Side-chain replacements in a minibinder against an ACT domain-containing protein

Target, an ACT domain-containing protein from Alphaproteobacteria: MSVSPMSVSSVLSTDLSAGADHPAAGDPVLAHFRLTALADPNMLSRLLEHFAKRSLVPERWLSQRVDDTDGDLLQVEAECHLRDADTAQYVGRCLAQIPGVTGCVVLTG

Starting design, a minibinder of 65 residues: SENEERLEKARADAIEFAEIAAREGKGAGLMAFTRVILKYALTWEETHKKLEIFIEEVKELEAQN

Structure prediction before any mutation:
Amino acid sequence: MSVSPMSVSSVLSTDLSAGADHPAAGDPVLAHFRLTALADPNMLSRLLEHFAKRSLVPERWLSQRVDDTDGDLLQVEAECHLRDADTAQYVGRCLAQIPGVTGCVVLTG
Amino acid sequence: SENEERLEKARADAIEFAEIAAREGKGAGLMAFTRVILKYALTWEETHKKLEIFIEEVKELEAQN
Repeated sequence: MSVSPMSVSSVLSTDLSAGADHPAAGDPVLAHFRLTALADPNMLSRLLEHFAKRSLVPERWLSQRVDDTDGDLLQVEAECHLRDADTAQYVGRCLAQIPGVTGCVVLTG
Repeated sequence: SENEERLEKARADAIEFAEIAAREGKGAGLMAFTRVILKYALTWEETHKKLEIFIEEVKELEAQN
């Protein structure tokens, strides 16, 4: 009564599918995102999905509905450590392209 | 009060999603969280509070590792 073990052929081939490095830059930067968007329940999901797609969870998230003379707006402040300032700017540009986002400011310390 | 009951449910959901983040990765956990917003038709205030709980639980789980 012995079951043949799986044939273990150690796969030693170097996988180059991740051709872009994801170096742990020595010190990640803390990025601050300040967003203004239309106050739509789906807006929070869309914003959060952009972080989720990148395997990021904001370390701090503040969202607040703001009534002003032009209608209901959503103000969001989010903080997240990212690899570097270039990545933070890129993420900010992606967020700003979301329909309904009317403003996005990215600051890195 | 009804607000206290909703907050307790939000806390339980946030813990569950943080555990998914620990097992399957932060993106999977956060993605699961976003689907609950639509399922329960959460208000902005409720969504904010539940997200805050989720974020804190993820931080605590990461600190354990």

The site on the target spans a helical face (Leu44, Ser45, Leu48, Glu49, Phe51, Ala52), neighbouring strands (Glu59, Trp61, Leu62, Ser63, Arg65, Leu74) and the loop segments Ala39 to Pro41 and Ser55 to Pro58. The binder's second helix lies mainly against the helical face, while its third reaches across to the strands. All structures and outcomes described here are computed, and none rests on a binding measurement. Each step makes one or more replacements in the working design, the best variant so far, and is compared with it.

The first step, T34W, gives a poorer predicted binder. Thr34, in the binder's second helix, rests against target Ser45, Leu48 and Glu49 and forms a backbone hydrogen bond to Ser45. The variant cannot be placed on the target reliably, so its contacts are unknown, but an indole ring is plausibly too bulky where the two helices approach so closely. Thr34 stays.

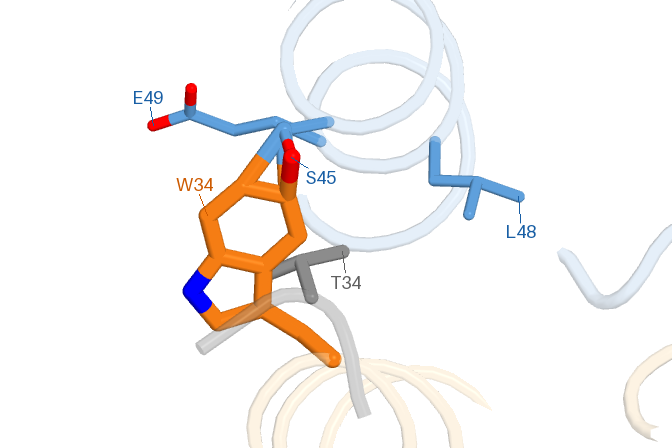
T34W beside target Ser45, Leu48 and Glu49, with the old side chain in gray, the new one in orange and target residues in blue. Dashes in these pictures mark polar contacts in a single prediction; the text counts only contacts that most of the models share.

With L38K/W44H/E52N, predicted affinity increases greatly. In the second helix, Leu38 only grazes target Asn42, whereas Lys38 forms a salt bridge with target Glu49. In the third helix, Trp44 lies against target Ala39, Asp40, Pro41, Leu44, Arg65 and Leu74; the smaller His44 retains the packing with Ala39, Leu44 and Leu74 and hydrogen-bonds to the Asp40 backbone. Asn52 bonds to the backbone of target Trp61, where Glu52 had no consistent partner. Binder His48 loses a hydrogen bond to target Ser63 but keeps the one to its backbone. The new polar interactions probably outweigh the losses, although the gain cannot be assigned to any single replacement. All three enter the working design.

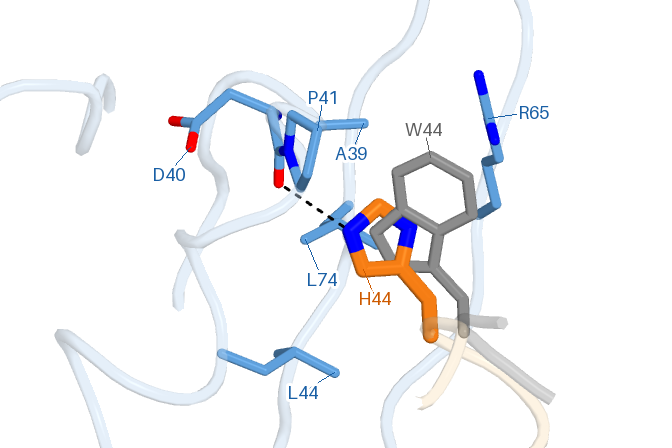
W44H among target Ala39, Asp40, Pro41, Leu44, Arg65 and Leu74.

E8R is predicted to boost binding and is carried forward. Position 8 is in the binder's first helix, and neither glutamate nor arginine makes lasting contact with the target, so the contacts do not explain the gain. The charge reversal may act on the binder's own fold or on its long-range electrostatics.

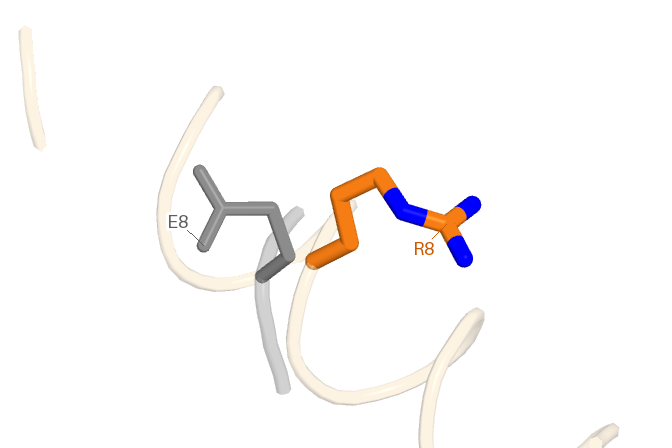
E8R, with the old binder laid onto the new pose and no target residue near enough to draw.

Predicted affinity is lower with F54V. Phe54, in the binder's third helix, packs against Val57 in a target loop, and Val54 no longer maintains that contact. Valine is hydrophobic too, but it is probably too short to span the gap, and its β-branched shape is less suited to a helix. The working design keeps Phe54.

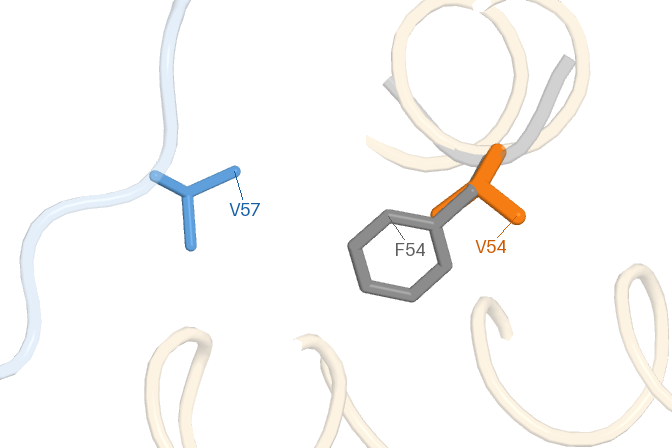
F54V shown with target Val57.

L30I/N52D/K59H is far inferior by the score and is set aside. In the working design, Leu30 sits against target Phe51, Ala52 and Val57, Asn52 bonds to the target Trp61 backbone, and Lys59 lies along target Glu59 and bonds to its backbone. The variant has no dependable binding mode. Isoleucine alters the shape of a hydrophobic contact, aspartate lacks the hydrogen-bond donor of asparagine, and histidine is shorter than lysine and mostly uncharged. Any of these could contribute.

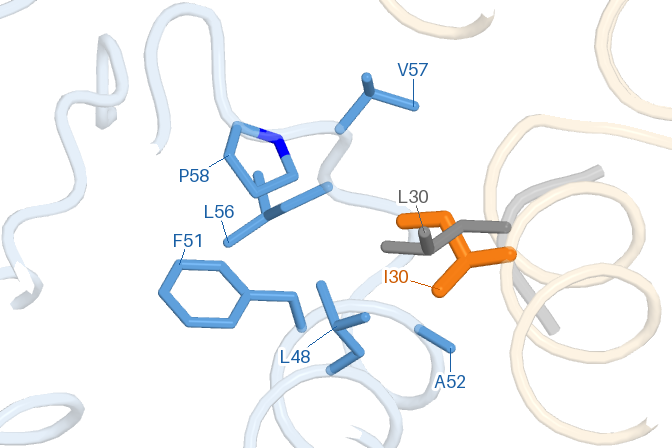
L30I with target Leu48, Phe51, Ala52, Leu56, Val57 and Pro58.

I37T leaves predicted affinity essentially unchanged. Ile37, in the binder's second helix, touches target Ser45, and Thr37 uses its hydroxyl to hydrogen-bond to the same residue. The exchange of packing for a polar bond appears to be an even one, perhaps because both hydroxyls must give up water to pair. Ile37 is retained.

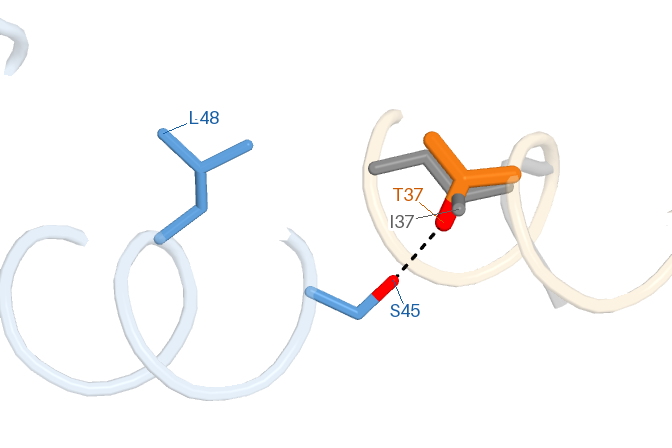
I37T next to target Ser45 and Leu48.

G27A/E56K/E62Y yields a much poorer predicted binder and is not adopted. Gly27, in the second helix, only brushes target Ala52, Ser55 and Val57, while Glu56 and Glu62, in the third, have no regular partner on the target. The placement of the variant is uncertain, and these sparse contacts neither account for so large a loss nor identify the replacement responsible.

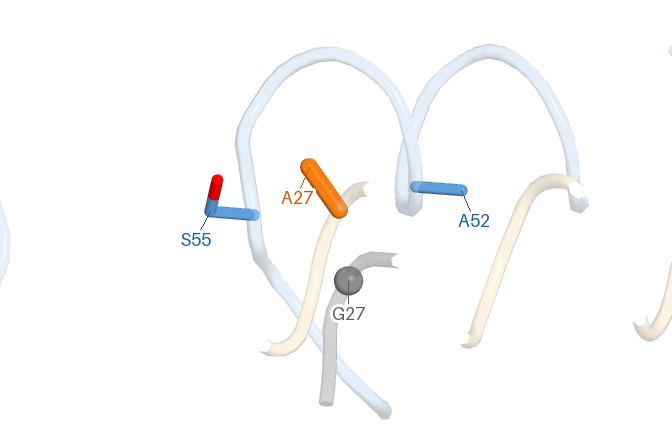
G27A near target Ala52 and Ser55, with the variant laid onto the earlier design's pose.

L30K is predicted to diminish binding sharply. Binder Leu30 occupies the nonpolar patch formed by target Phe51, Ala52 and Val57, where the helix runs into a loop. With lysine there, no trustworthy complex is obtained. The likely reason is the cost of burying a charge among side chains that cannot compensate for it. Because the replacement is made alone, it shows that position 30 is sensitive in its own right, and Leu30 stays.

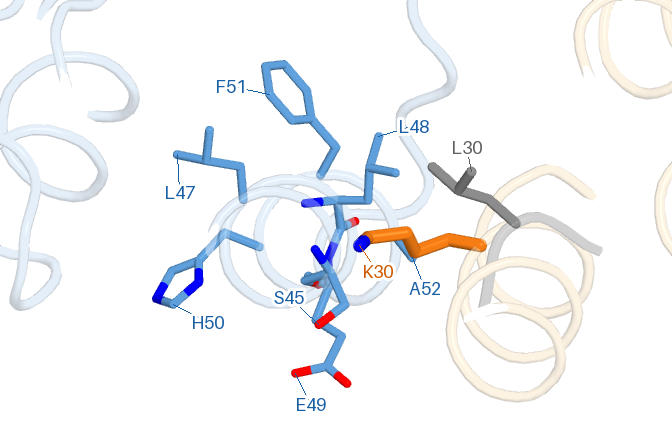
L30K, with the variant laid onto the earlier design's pose, beside target Ser45, Leu47, Leu48, Glu49, His50, Phe51 and Ala52.

With K26Y/H48T/F54I, predicted affinity decreases. Tyr26 contacts target Val57, as Lys26 does. Binder His48 packs against target Leu62 and bonds to the Ser63 backbone; Thr48 still finds a hydrogen bond to Ser63 but gives up Leu62. Ile54 loses the contact that Phe54 makes with target Val57, while binder Ile55 gains one with target Arg60. The loss at position 54 resembles that in F54V and may be part of the cause, though this step does not isolate it. None of the three is kept.

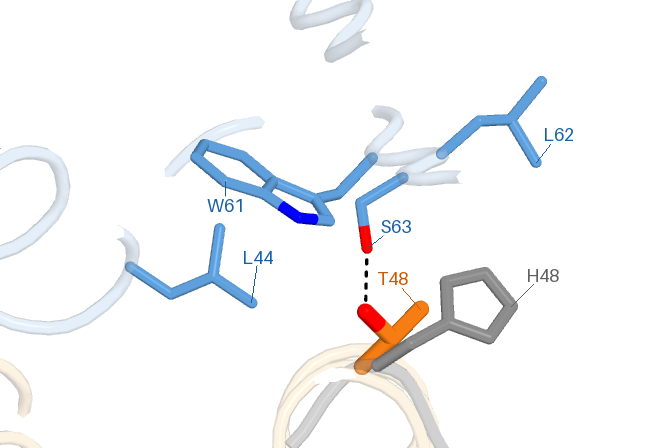
H48T with target Leu44, Trp61, Leu62 and Ser63.

F17A produces a better predicted binder and joins the working design. Neither Phe17 nor Ala17, in the first helix, engages the target consistently, and the only change at the interface is that binder Met31 stops touching target Lys53. The contacts therefore offer no clear explanation. Alanine favors helices, and removing the ring may let the binder's helices settle differently, but this is conjecture.

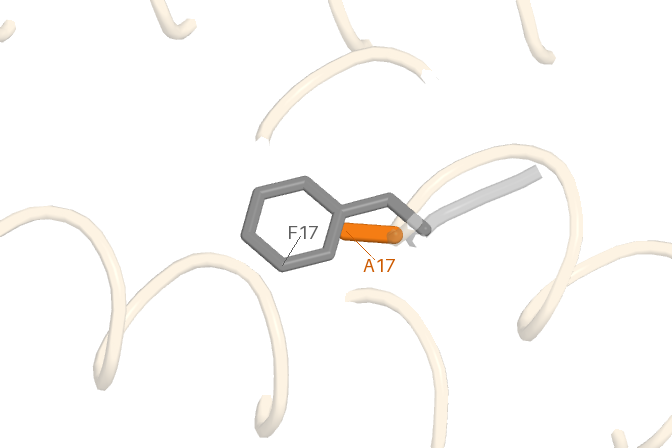
F17A, with no target residue close enough to be shown.

N52L is about level by the score. Binder Asn52 hydrogen-bonds to the backbone of target Trp61, and Leu52 packs against that tryptophan instead. Nonpolar contact seems able to stand in for the bond, which suggests that this strand residue can be engaged in either way. The working design keeps Asn52.

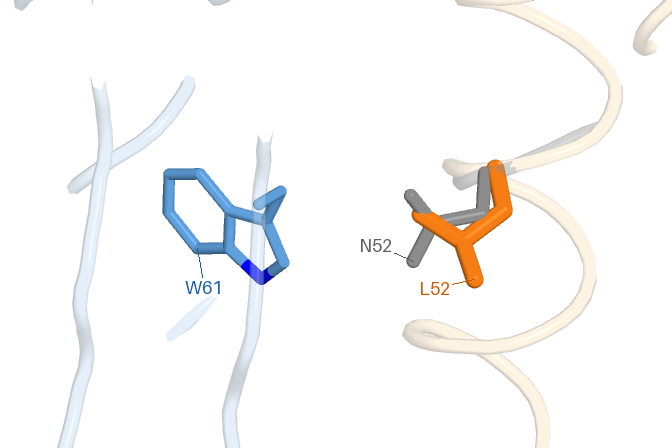
N52L alongside target Trp61.

Predicted affinity holds steady with K50F. Position 50 belongs to the binder's third helix, but neither lysine nor phenylalanine makes a persistent contact with the target from there. Added hydrophobic surface presumably brings nothing without a partner to cover it, and Lys50 remains.

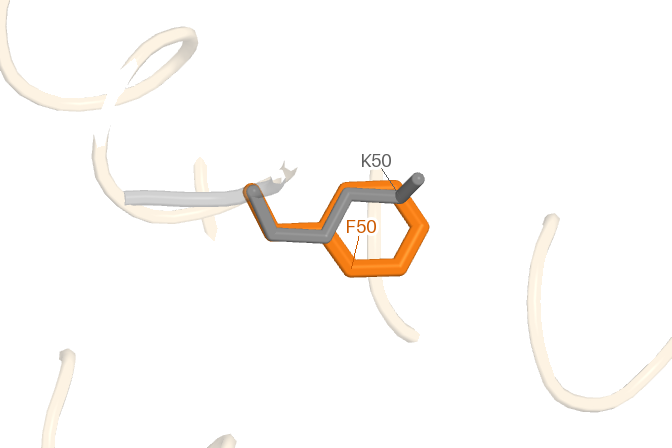
K50F, with no target residue within drawing distance.

F54L gives a comparable predicted binder. Leu54 makes only light contact with target Val57, against which Phe54 packs more fully. Valine at this position loses the contact and fares worse, as does the variant containing isoleucine. Leucine may keep just enough reach, and like phenylalanine it is unbranched at the β carbon, which suits a helix. Phe54 is left in place.

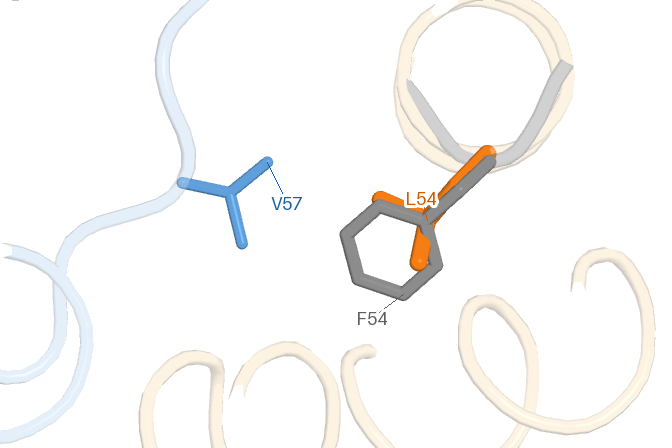
F54L shown with target Val57.

M31E has no appreciable effect on predicted binding. Met31, in the binder's second helix, lies against target Glu49 and Ala52, whereas Glu31 merely skims Ala52. Both the reduced packing and an acidic group near target Glu49 are tolerated, so this position probably contributes little and may leave the carboxylate free to face solvent. Met31 is retained.

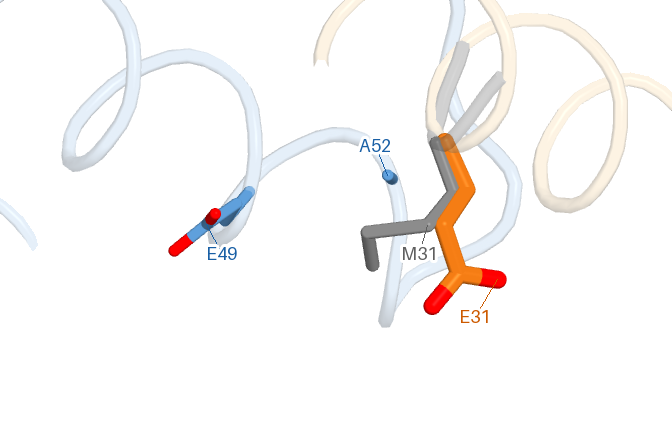
M31E near target Glu49 and Ala52.

With G27W, predicted affinity is about the same. Binder Gly27 has only glancing contact with target Ala52 and Ser55, while Trp27 packs against target Ala52 and Lys53. Binder Lys26 gains contact with target Ser55, but binder Leu30 loses target Leu48 and Val57, so the gains and losses may cancel. Tolerance of so large a residue also makes simple crowding by Ala27 an unlikely explanation for the G27A/E56K/E62Y result. Gly27 stays.

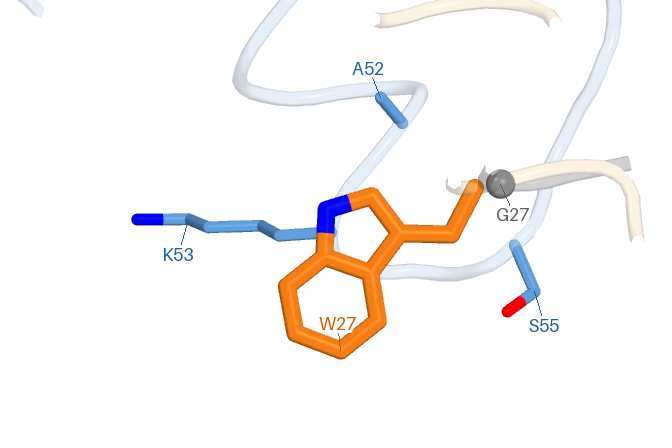
G27W with target Ala52, Lys53 and Ser55.

Predicted affinity is much lower with M31S/L51Y/F54I. In the working design, Met31 contacts target Glu49 and Ala52, Leu51 lies against target Leu48 and Trp61 between helix and strand, and Phe54 meets target Val57. The variant cannot be positioned with any certainty. The tolerance of M31E makes position 31 a less likely cause. Tyr51 may force a larger, hydroxyl-bearing ring into a nonpolar space, and Ile54 may again miss Val57, but their effects cannot be separated. The working design is unchanged.

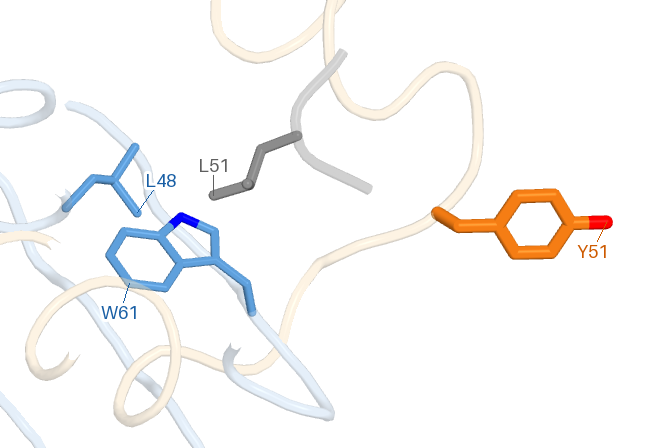
L51Y by target Leu48 and Trp61, with the variant laid onto the earlier design's pose.

The best design of the series carries E8R/F17A/L38K/W44H/E52N. It is a far better predicted binder than the starting design, and its interface is modelled with confidence.

Final design: SENEERLRKARADAIEAAEIAAREGKGAGLMAFTRVIKKYALTHEETHKKLNIFIEEVKELEAQN

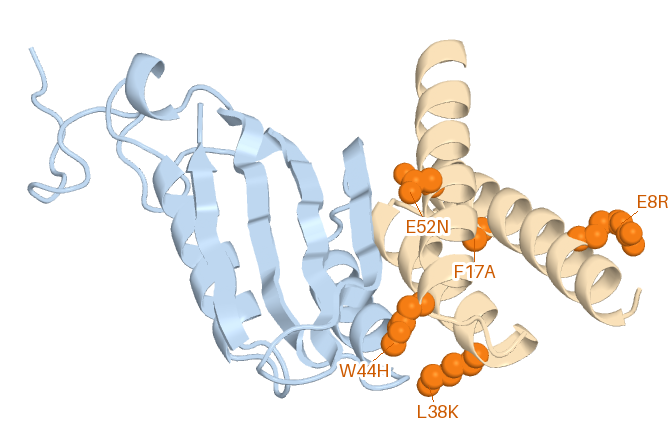
The whole final complex, with the target in pale blue, the binder in pale orange and the side chains that differ from the start as orange spheres.

For this target, the predictions favor a binder that covers the nonpolar surface running from the helix to the adjoining loop and strand. Binder Leu30 meets target Leu48, Phe51, Ala52 and Val57, and has the clearest need for a hydrophobic side chain. Binder Phe33 and Leu51 also cover target Leu48, with Leu51 extending to Trp61, and binder Thr47 rests on target Leu44. Binder Lys26 and Ile55 line the target stretch from Val57 to Glu59. Binder position 34 is better served by a compact threonine than by tryptophan, and position 54 by phenylalanine or leucine than by valine.

Around this core, the favored design has polar side chains that reach the target backbone: His44 to Asp40, His48 to Ser63, Asn52 to Trp61 and Lys59 to Glu59, although leucine does equally well at position 52. Lys38 arrives with His44 and Asn52 in the largest gain, but its salt bridge to target Glu49 is not among the final design's consistent contacts. Arg8 and Ala17 are favored from outside the interface, and binder positions 27, 31, 37 and 50 each accept a quite different residue without benefit. The predictions argue against lysine at position 30, a bulky ring at 34 and a short β-branched residue at 54. They also disfavor L30I/N52D/K59H, G27A/E56K/E62Y, K26Y/H48T/F54I and M31S/L51Y/F54I as combinations, with the share of each replacement unresolved.